Biochemist: The target is uL29, a protein of the large ribosomal subunit, from Parachlamydiaceae. Its sequence is: MYKAKDLRDQSLEELEATYDESCRKLFELQNEFRSQKKRENPHEIKHARKDIARLLTVITEKRRGNQNQTNRG

The binder is a nanobody, numbered sequentially, which starts as: QVQLQESGGGLVQAGGSLRLSCAASGRISSYFSYGWFRQAPGKEREFVTAISGSGGSPNYADSVKGRFTISRDNAKNTAYLQMNSLKPEDTAVYYCAGLGVGYDDPDDVYIYWGQGTQVTVSS

Here is the predicted structure of the unmutated complex.
């Protein structure tokens, strides 16, 4: 669903909020799958995992730039 | 490869406090995210709270806002759930969950679950 180029246009705060919601969604999807209440969404879990990974990549890039700027080495 | 172990559950009177711990063993990064879920008798497992490694604010279910606080200690690879003003409705098995990035491929995300710890709040 998310593409890296679109994510790079967002602020760090916006990305962190999206990451938190995406993690919550993935936790809930996995919770439903484990309880065997829903099995019809294996592709949704795969897509949610990929979206979270893309979010982490962009967040890490932005924080690395901020750390260099603050010289917190 | 990550294992989660909950501790700190027990019996407490209404209005009391309890602190749960979730220790992660294995290789994790500072971006590892922790979550807490709970399951009361006869109910579905529900989201309680999560704290991400992104540095963002923790997320709370409406039913626990203002009473529960999640925190983490990256030096100990441990998350904590401070539960204050406990109510009988908080009685449940509490499960720790973790979300981590795969070692070989940063695009892989894995979810880990603990075994659960019982919290019983008496009236």

Where does it sit?

Structural biologist: On a largely helical surface, which it meets with all three CDR loops and part of its framework. Every structure and outcome here is computed, and none is measured.

Biochemist: Each design edits the current lead, initially the starting nanobody. Do G35D, S54Y and L99Y together help or harm binding?

Structural biologist: They harm it, by prediction, and no reliable pose emerges. In CDR3, L99 originally packs against target C23, L26, F27 and I52. Tyrosine might crowd that hydrophobic patch, though either other edit could be responsible.

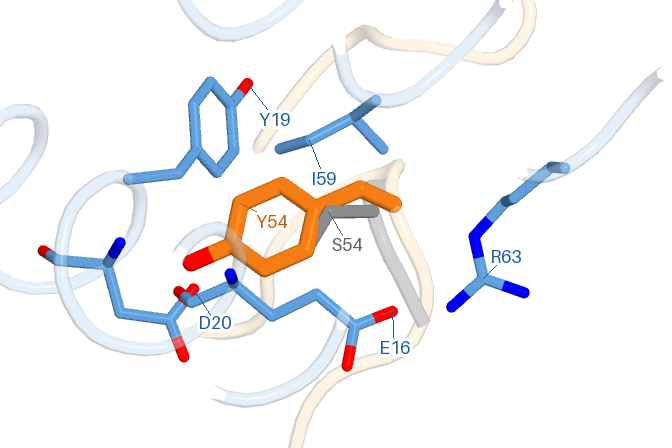
S54Y overlaid on the earlier pose near target E16, Y19 and R63, with the old side chain gray, the new one orange and target residues blue. In every panel, a dashed line is a polar contact in that particular model; the text goes by what most predictions agree on, which may be fewer bonds.

Biochemist: What do Y31S, Y34N, A50M and S54E do to the strength of the complex?

Structural biologist: Nothing notable is predicted. In CDR2, E54 forms a salt bridge with target R63, and M50 trades target F27 for C23 and R24. Framework F37 loses target N31, so gains and losses may cancel.

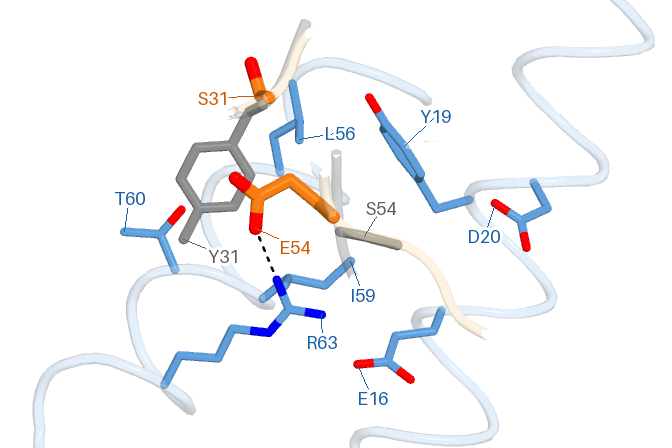
S54E and Y31S with target Y19, L56 and R63.

Biochemist: Do S52K, G98N, D107S and I111M make a better or a worse binder?

Structural biologist: A worse one, computationally, with no dependable pose. S52 normally hydrogen-bonds to target D20, and I111 lies against target L26, F27 and Q30. Longer side chains may fit poorly, but no edit is isolated.

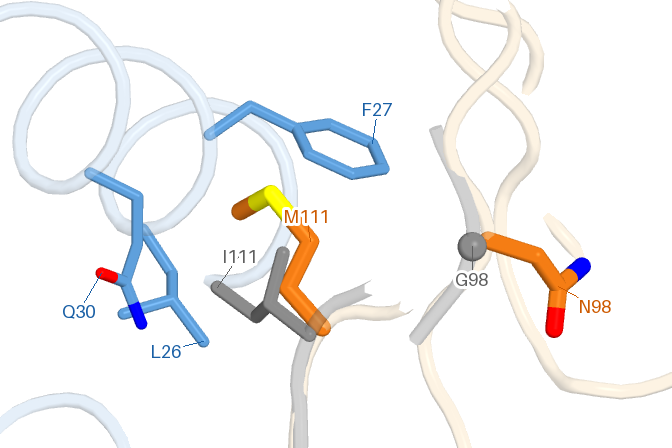
I111M and G98N with target L26, F27 and Q30.

Biochemist: Do Y31L, G100D and Y110S help or harm?

Structural biologist: Neither, in the prediction. Leucine preserves the contact between CDR1 and target L56, while positions 100 and 110 make no consistent contact before or after.

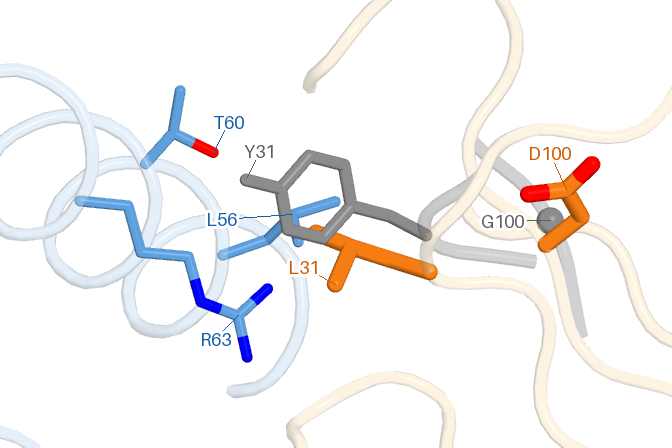
Y31L and G100D with target L56, T60 and R63.

Biochemist: How do S54D, P106K and D107E affect the complex?

Structural biologist: They are predicted to weaken it, leaving the pose uncertain. S54 originally touches target E16, which could repel aspartate, yet glutamate is tolerated there in an earlier design. P106 and D107 only graze the target, so the cause is unclear.

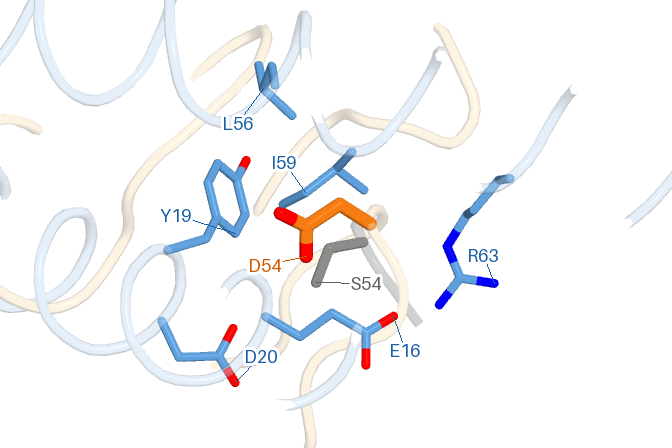
S54D overlaid on the earlier pose near target E16, D20 and R63.

Biochemist: Is the binder better or worse with Y31K, N59L, L99V and Y110F?

Structural biologist: Worse, as modelled, and it cannot be placed reliably. The edits alter contacts with target L56, R24 and the F27 patch at once. Valine may be too short at 99, but that is one possibility among several.

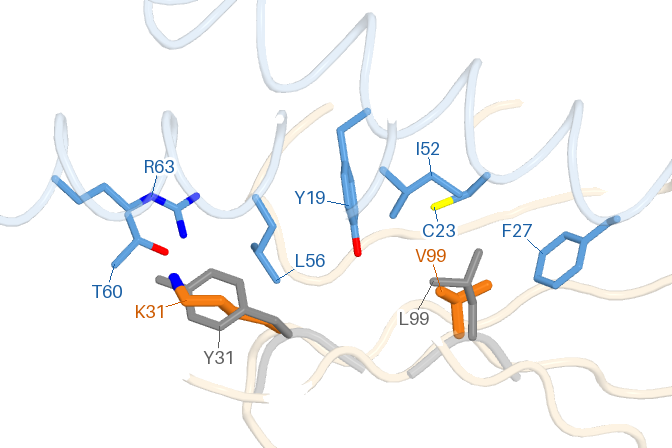
Y31K and L99V with target C23, F27, I52 and L56.

Biochemist: Do S33M, S52I, G56L and L99I help or harm?

Structural biologist: Neither, really, by prediction. I99 retains target C23 and F27 while giving up L26 and I52. Positions 33 and 52 exchange hydrogen bonds to target Y19 and D20 for packing, which may compensate.

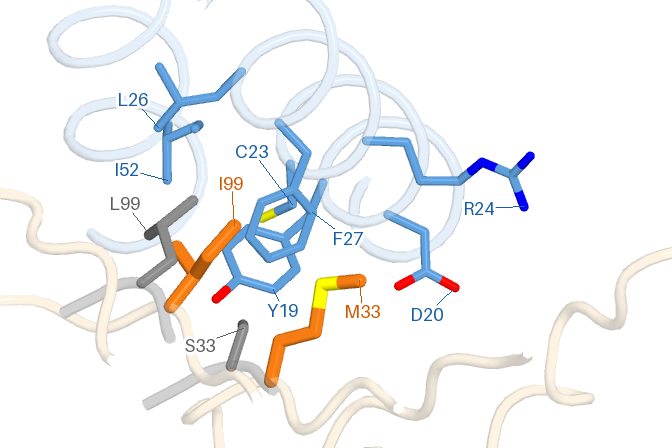
L99I and S33M with target Y19, C23, L26 and F27.

Biochemist: What does G35K alone do to the complex?

Structural biologist: It weakens the predicted complex, and no convincing pose remains. G35 in CDR1 just brushes target F27. With aspartate here also part of a poorer design, I infer that this spot lacks room for a charged side chain.

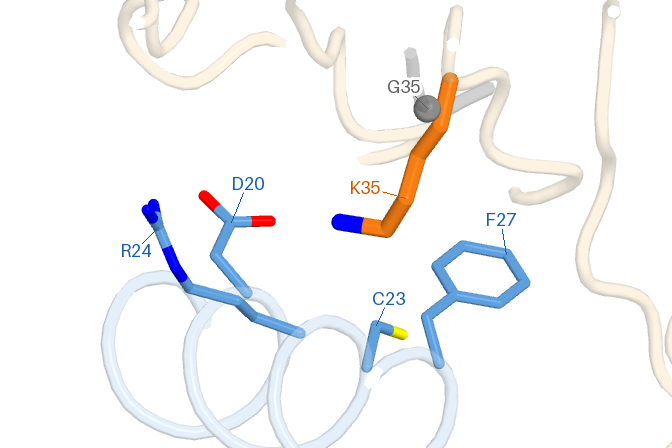
G35K with target C23, R24 and F27.

Biochemist: Do S54N, G55S and N59S give a better or a worse binder?

Structural biologist: A comparable one is expected. N54, S55 and S59 hydrogen-bond to target R63, D20 and R24 respectively. Such bonds may gain little over those made with water.

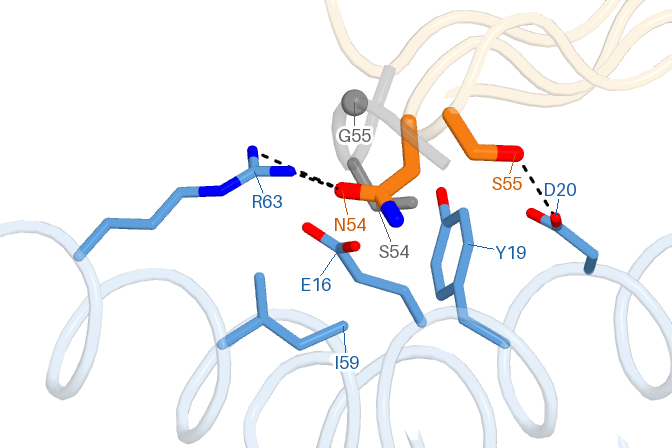
S54N and G55S with target E16, D20 and R63.

Biochemist: Do A50S, D107F and I111E help or harm?

Structural biologist: Neither, as computed, although the pose is doubtful. A50 and I111 both originally contact target F27, and I cannot say what their polar replacements do. The current lead is still the starting nanobody.

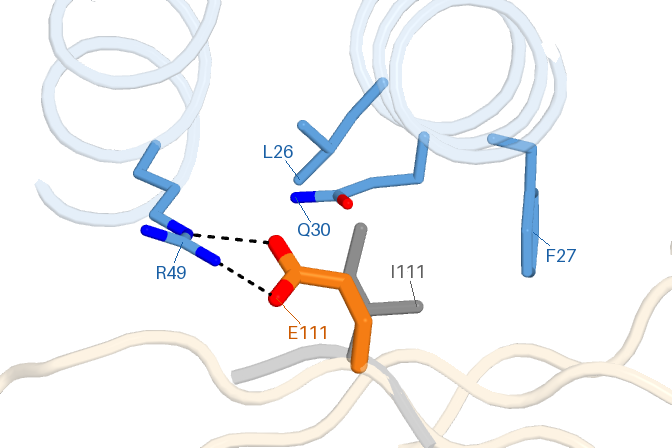
I111E with target L26, F27, Q30 and R49.

Biochemist: What does D107Y do to the strength of the complex?

Structural biologist: Nothing notable is predicted. Like the aspartate, tyrosine only skims target K50 and A53. Neighboring D108 gains a salt bridge with target R49, without evident benefit.

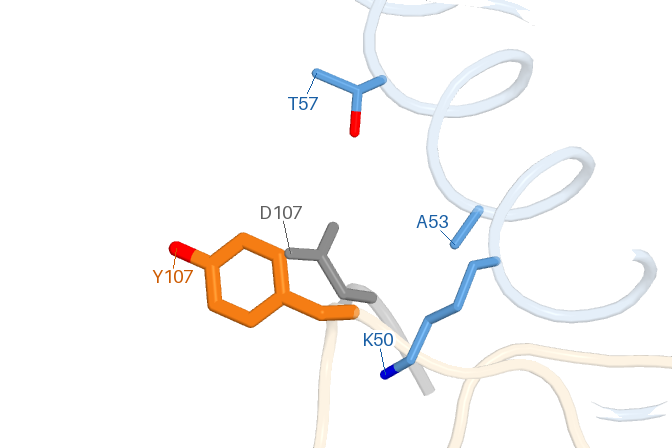
D107Y with target K50, A53 and T57.

Biochemist: Does I111D make a better or a worse binder?

Structural biologist: A better one, by prediction, and it becomes the current lead. This CDR3 position gives up packing on target L26 and F27 for a hydrogen bond to Q30 and a salt bridge with R34. Binder R45 also no longer sits close to target R34, a like charge. The electrostatic gain apparently outweighs the lost hydrophobic contact.

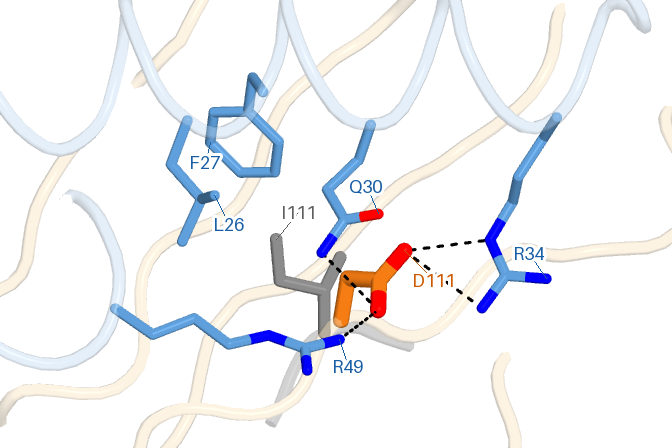
I111D with target L26, F27, Q30 and R34.

Biochemist: Do Y34N, S54W, G98T and D111E help or harm?

Structural biologist: They harm predicted binding severely, with no trustworthy pose. Glutamate keeps the charge but may overshoot target Q30 and R34. Equally, tryptophan could crowd target E16 and Y19, or threonine at 98 could crowd target F27.

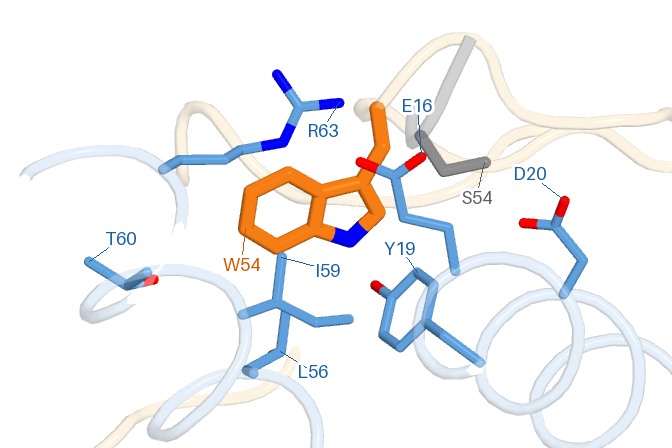
S54W with target E16, Y19, D20 and R63.

Biochemist: What do G56D, S57Y, G102S and Y103R do to the complex?

Structural biologist: They strengthen it in the model, giving a new current lead. Where S57 only grazes target D20, Y57 lies across E13, E16, A17 and D20. R103, replacing a tyrosine with no stable contact, packs on target L56 and T57. D56 and S102 touch only lightly. Broader coverage by CDR2 and CDR3 probably outweighs some lost contacts at S33 and V109, though no edit can take sole credit.

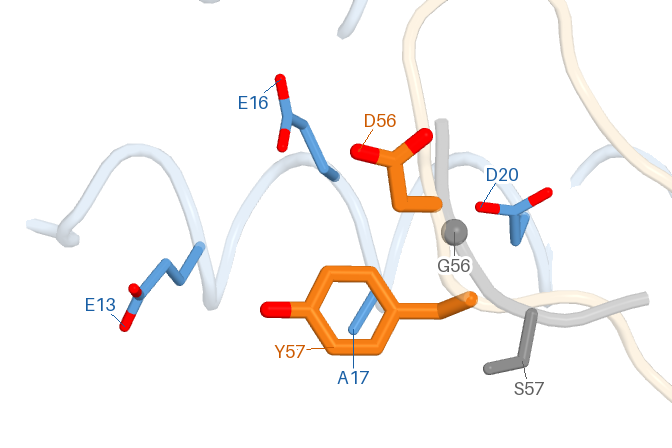
S57Y and G56D with target E13, E16, A17 and D20.

Biochemist: Is the binder better or worse with S52G, G55A, D56N and G98I?

Structural biologist: Much worse, computationally, with an unresolved pose. Glycine removes the hydroxyl that S52 offers target D20, though an earlier design tolerates isoleucine there. Isoleucine at 98 might crowd target F27; every design replacing G98 fares worse, but always with other edits.

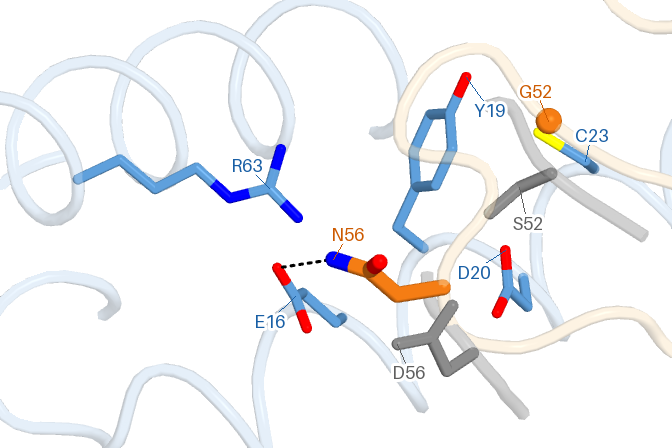
S52G and D56N with target Y19, D20 and C23.

Biochemist: Does Y31I help or harm?

Structural biologist: It harms predicted binding. In the current lead, Y31 packs on target L56 and hydrogen-bonds to T60, whereas isoleucine makes no lasting contact. Binder V101 and R103 also lose packing. Serine and leucine both keep the L56 contact in earlier, comparable designs, so that contact may matter more than the ring itself.

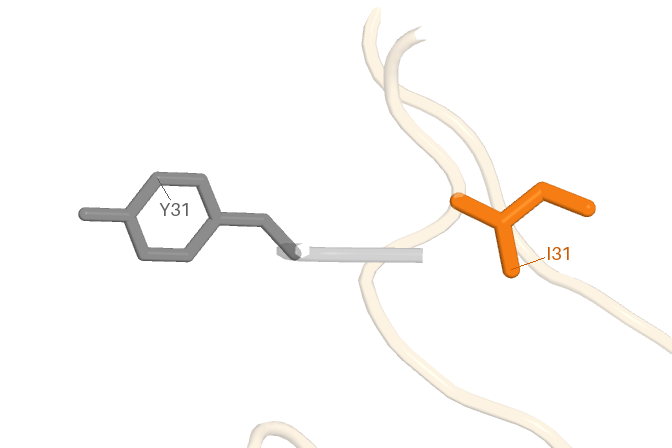
Y31I with the old binder overlaid on the new pose and no target residue near enough to draw.

Biochemist: What do S33A, Y34F and V101L do to the complex?

Structural biologist: They strengthen it, by prediction, and this becomes the current lead. L101 keeps valine's contact with target I52 and also reaches Y19, while binder R103 gains a hydrogen bond to target T60. A33 still packs on target F27, and F34 still just brushes it. Fuller hydrophobic packing is plausible, but the edits are not separated.

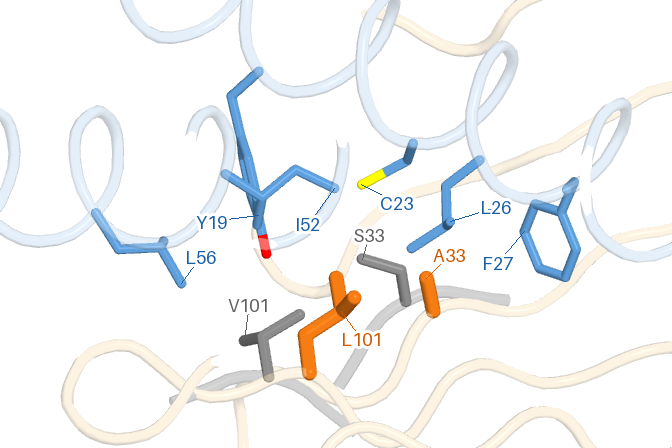
V101L and S33A with target Y19, F27 and I52.

Biochemist: Does D111S make a better or a worse binder?

Structural biologist: A far worse one is predicted. Serine still touches target Q30 but loses the salt bridge with R34, and binder R45 again approaches that like charge. R103 also loses its bond to target T60. This single edit suggests that aspartate's charge matters greatly.

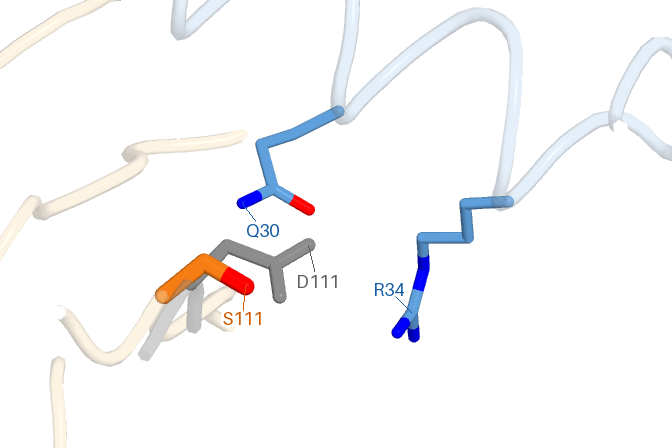
D111S with target Q30 and R34.

Biochemist: Which design is best overall?

Structural biologist: The current lead, carrying S33A, Y34F, G56D, S57Y, V101L, G102S, Y103R and I111D. It is predicted to bind far better than the start, with a confidently modelled interface: QVQLQESGGGLVQAGGSLRLSCAASGRISSYFAFGWFRQAPGKEREFVTAISGSGDYPNYADSVKGRFTISRDNAKNTAYLQMNSLKPEDTAVYYCAGLGLSRDDPDDVYDYWGQGTQVTVSS

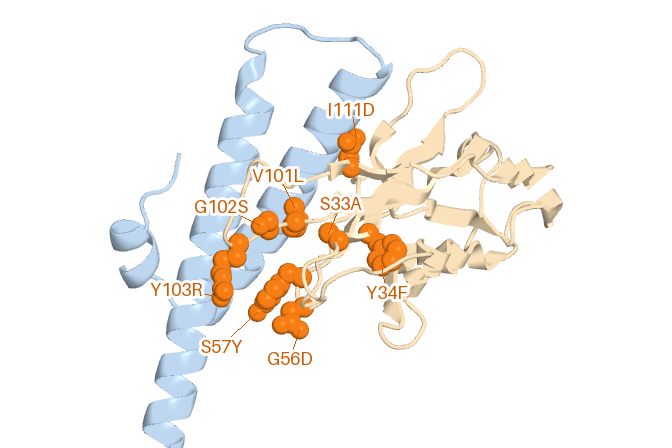
The final complex, with the target pale blue, the binder pale orange and side chains that differ from the start as orange spheres.

Biochemist: What does this target want from a binder?

Structural biologist: The predictions favor a hydrophobic center with well-placed polar edges. Binder A33, F37, A50, A97 and L99 surround target F27, and L101 spans target Y19 and I52. The clearest preference is aspartate at 111, facing target Q30 and R34; glutamate appears in no improved design.

Around that center, they favor keeping Y31 against target L56, S52 bonded to target D20, and framework R45 and W113 against target N31. An aromatic at 57 along target E16 to D20 and an arginine at 103 beside target L56, T57 and T60 are favored as part of a group.

They argue against lysine at 35, isoleucine at 31 and losing the charge at 111, and more tentatively against replacing G98 or putting large aromatics at 54.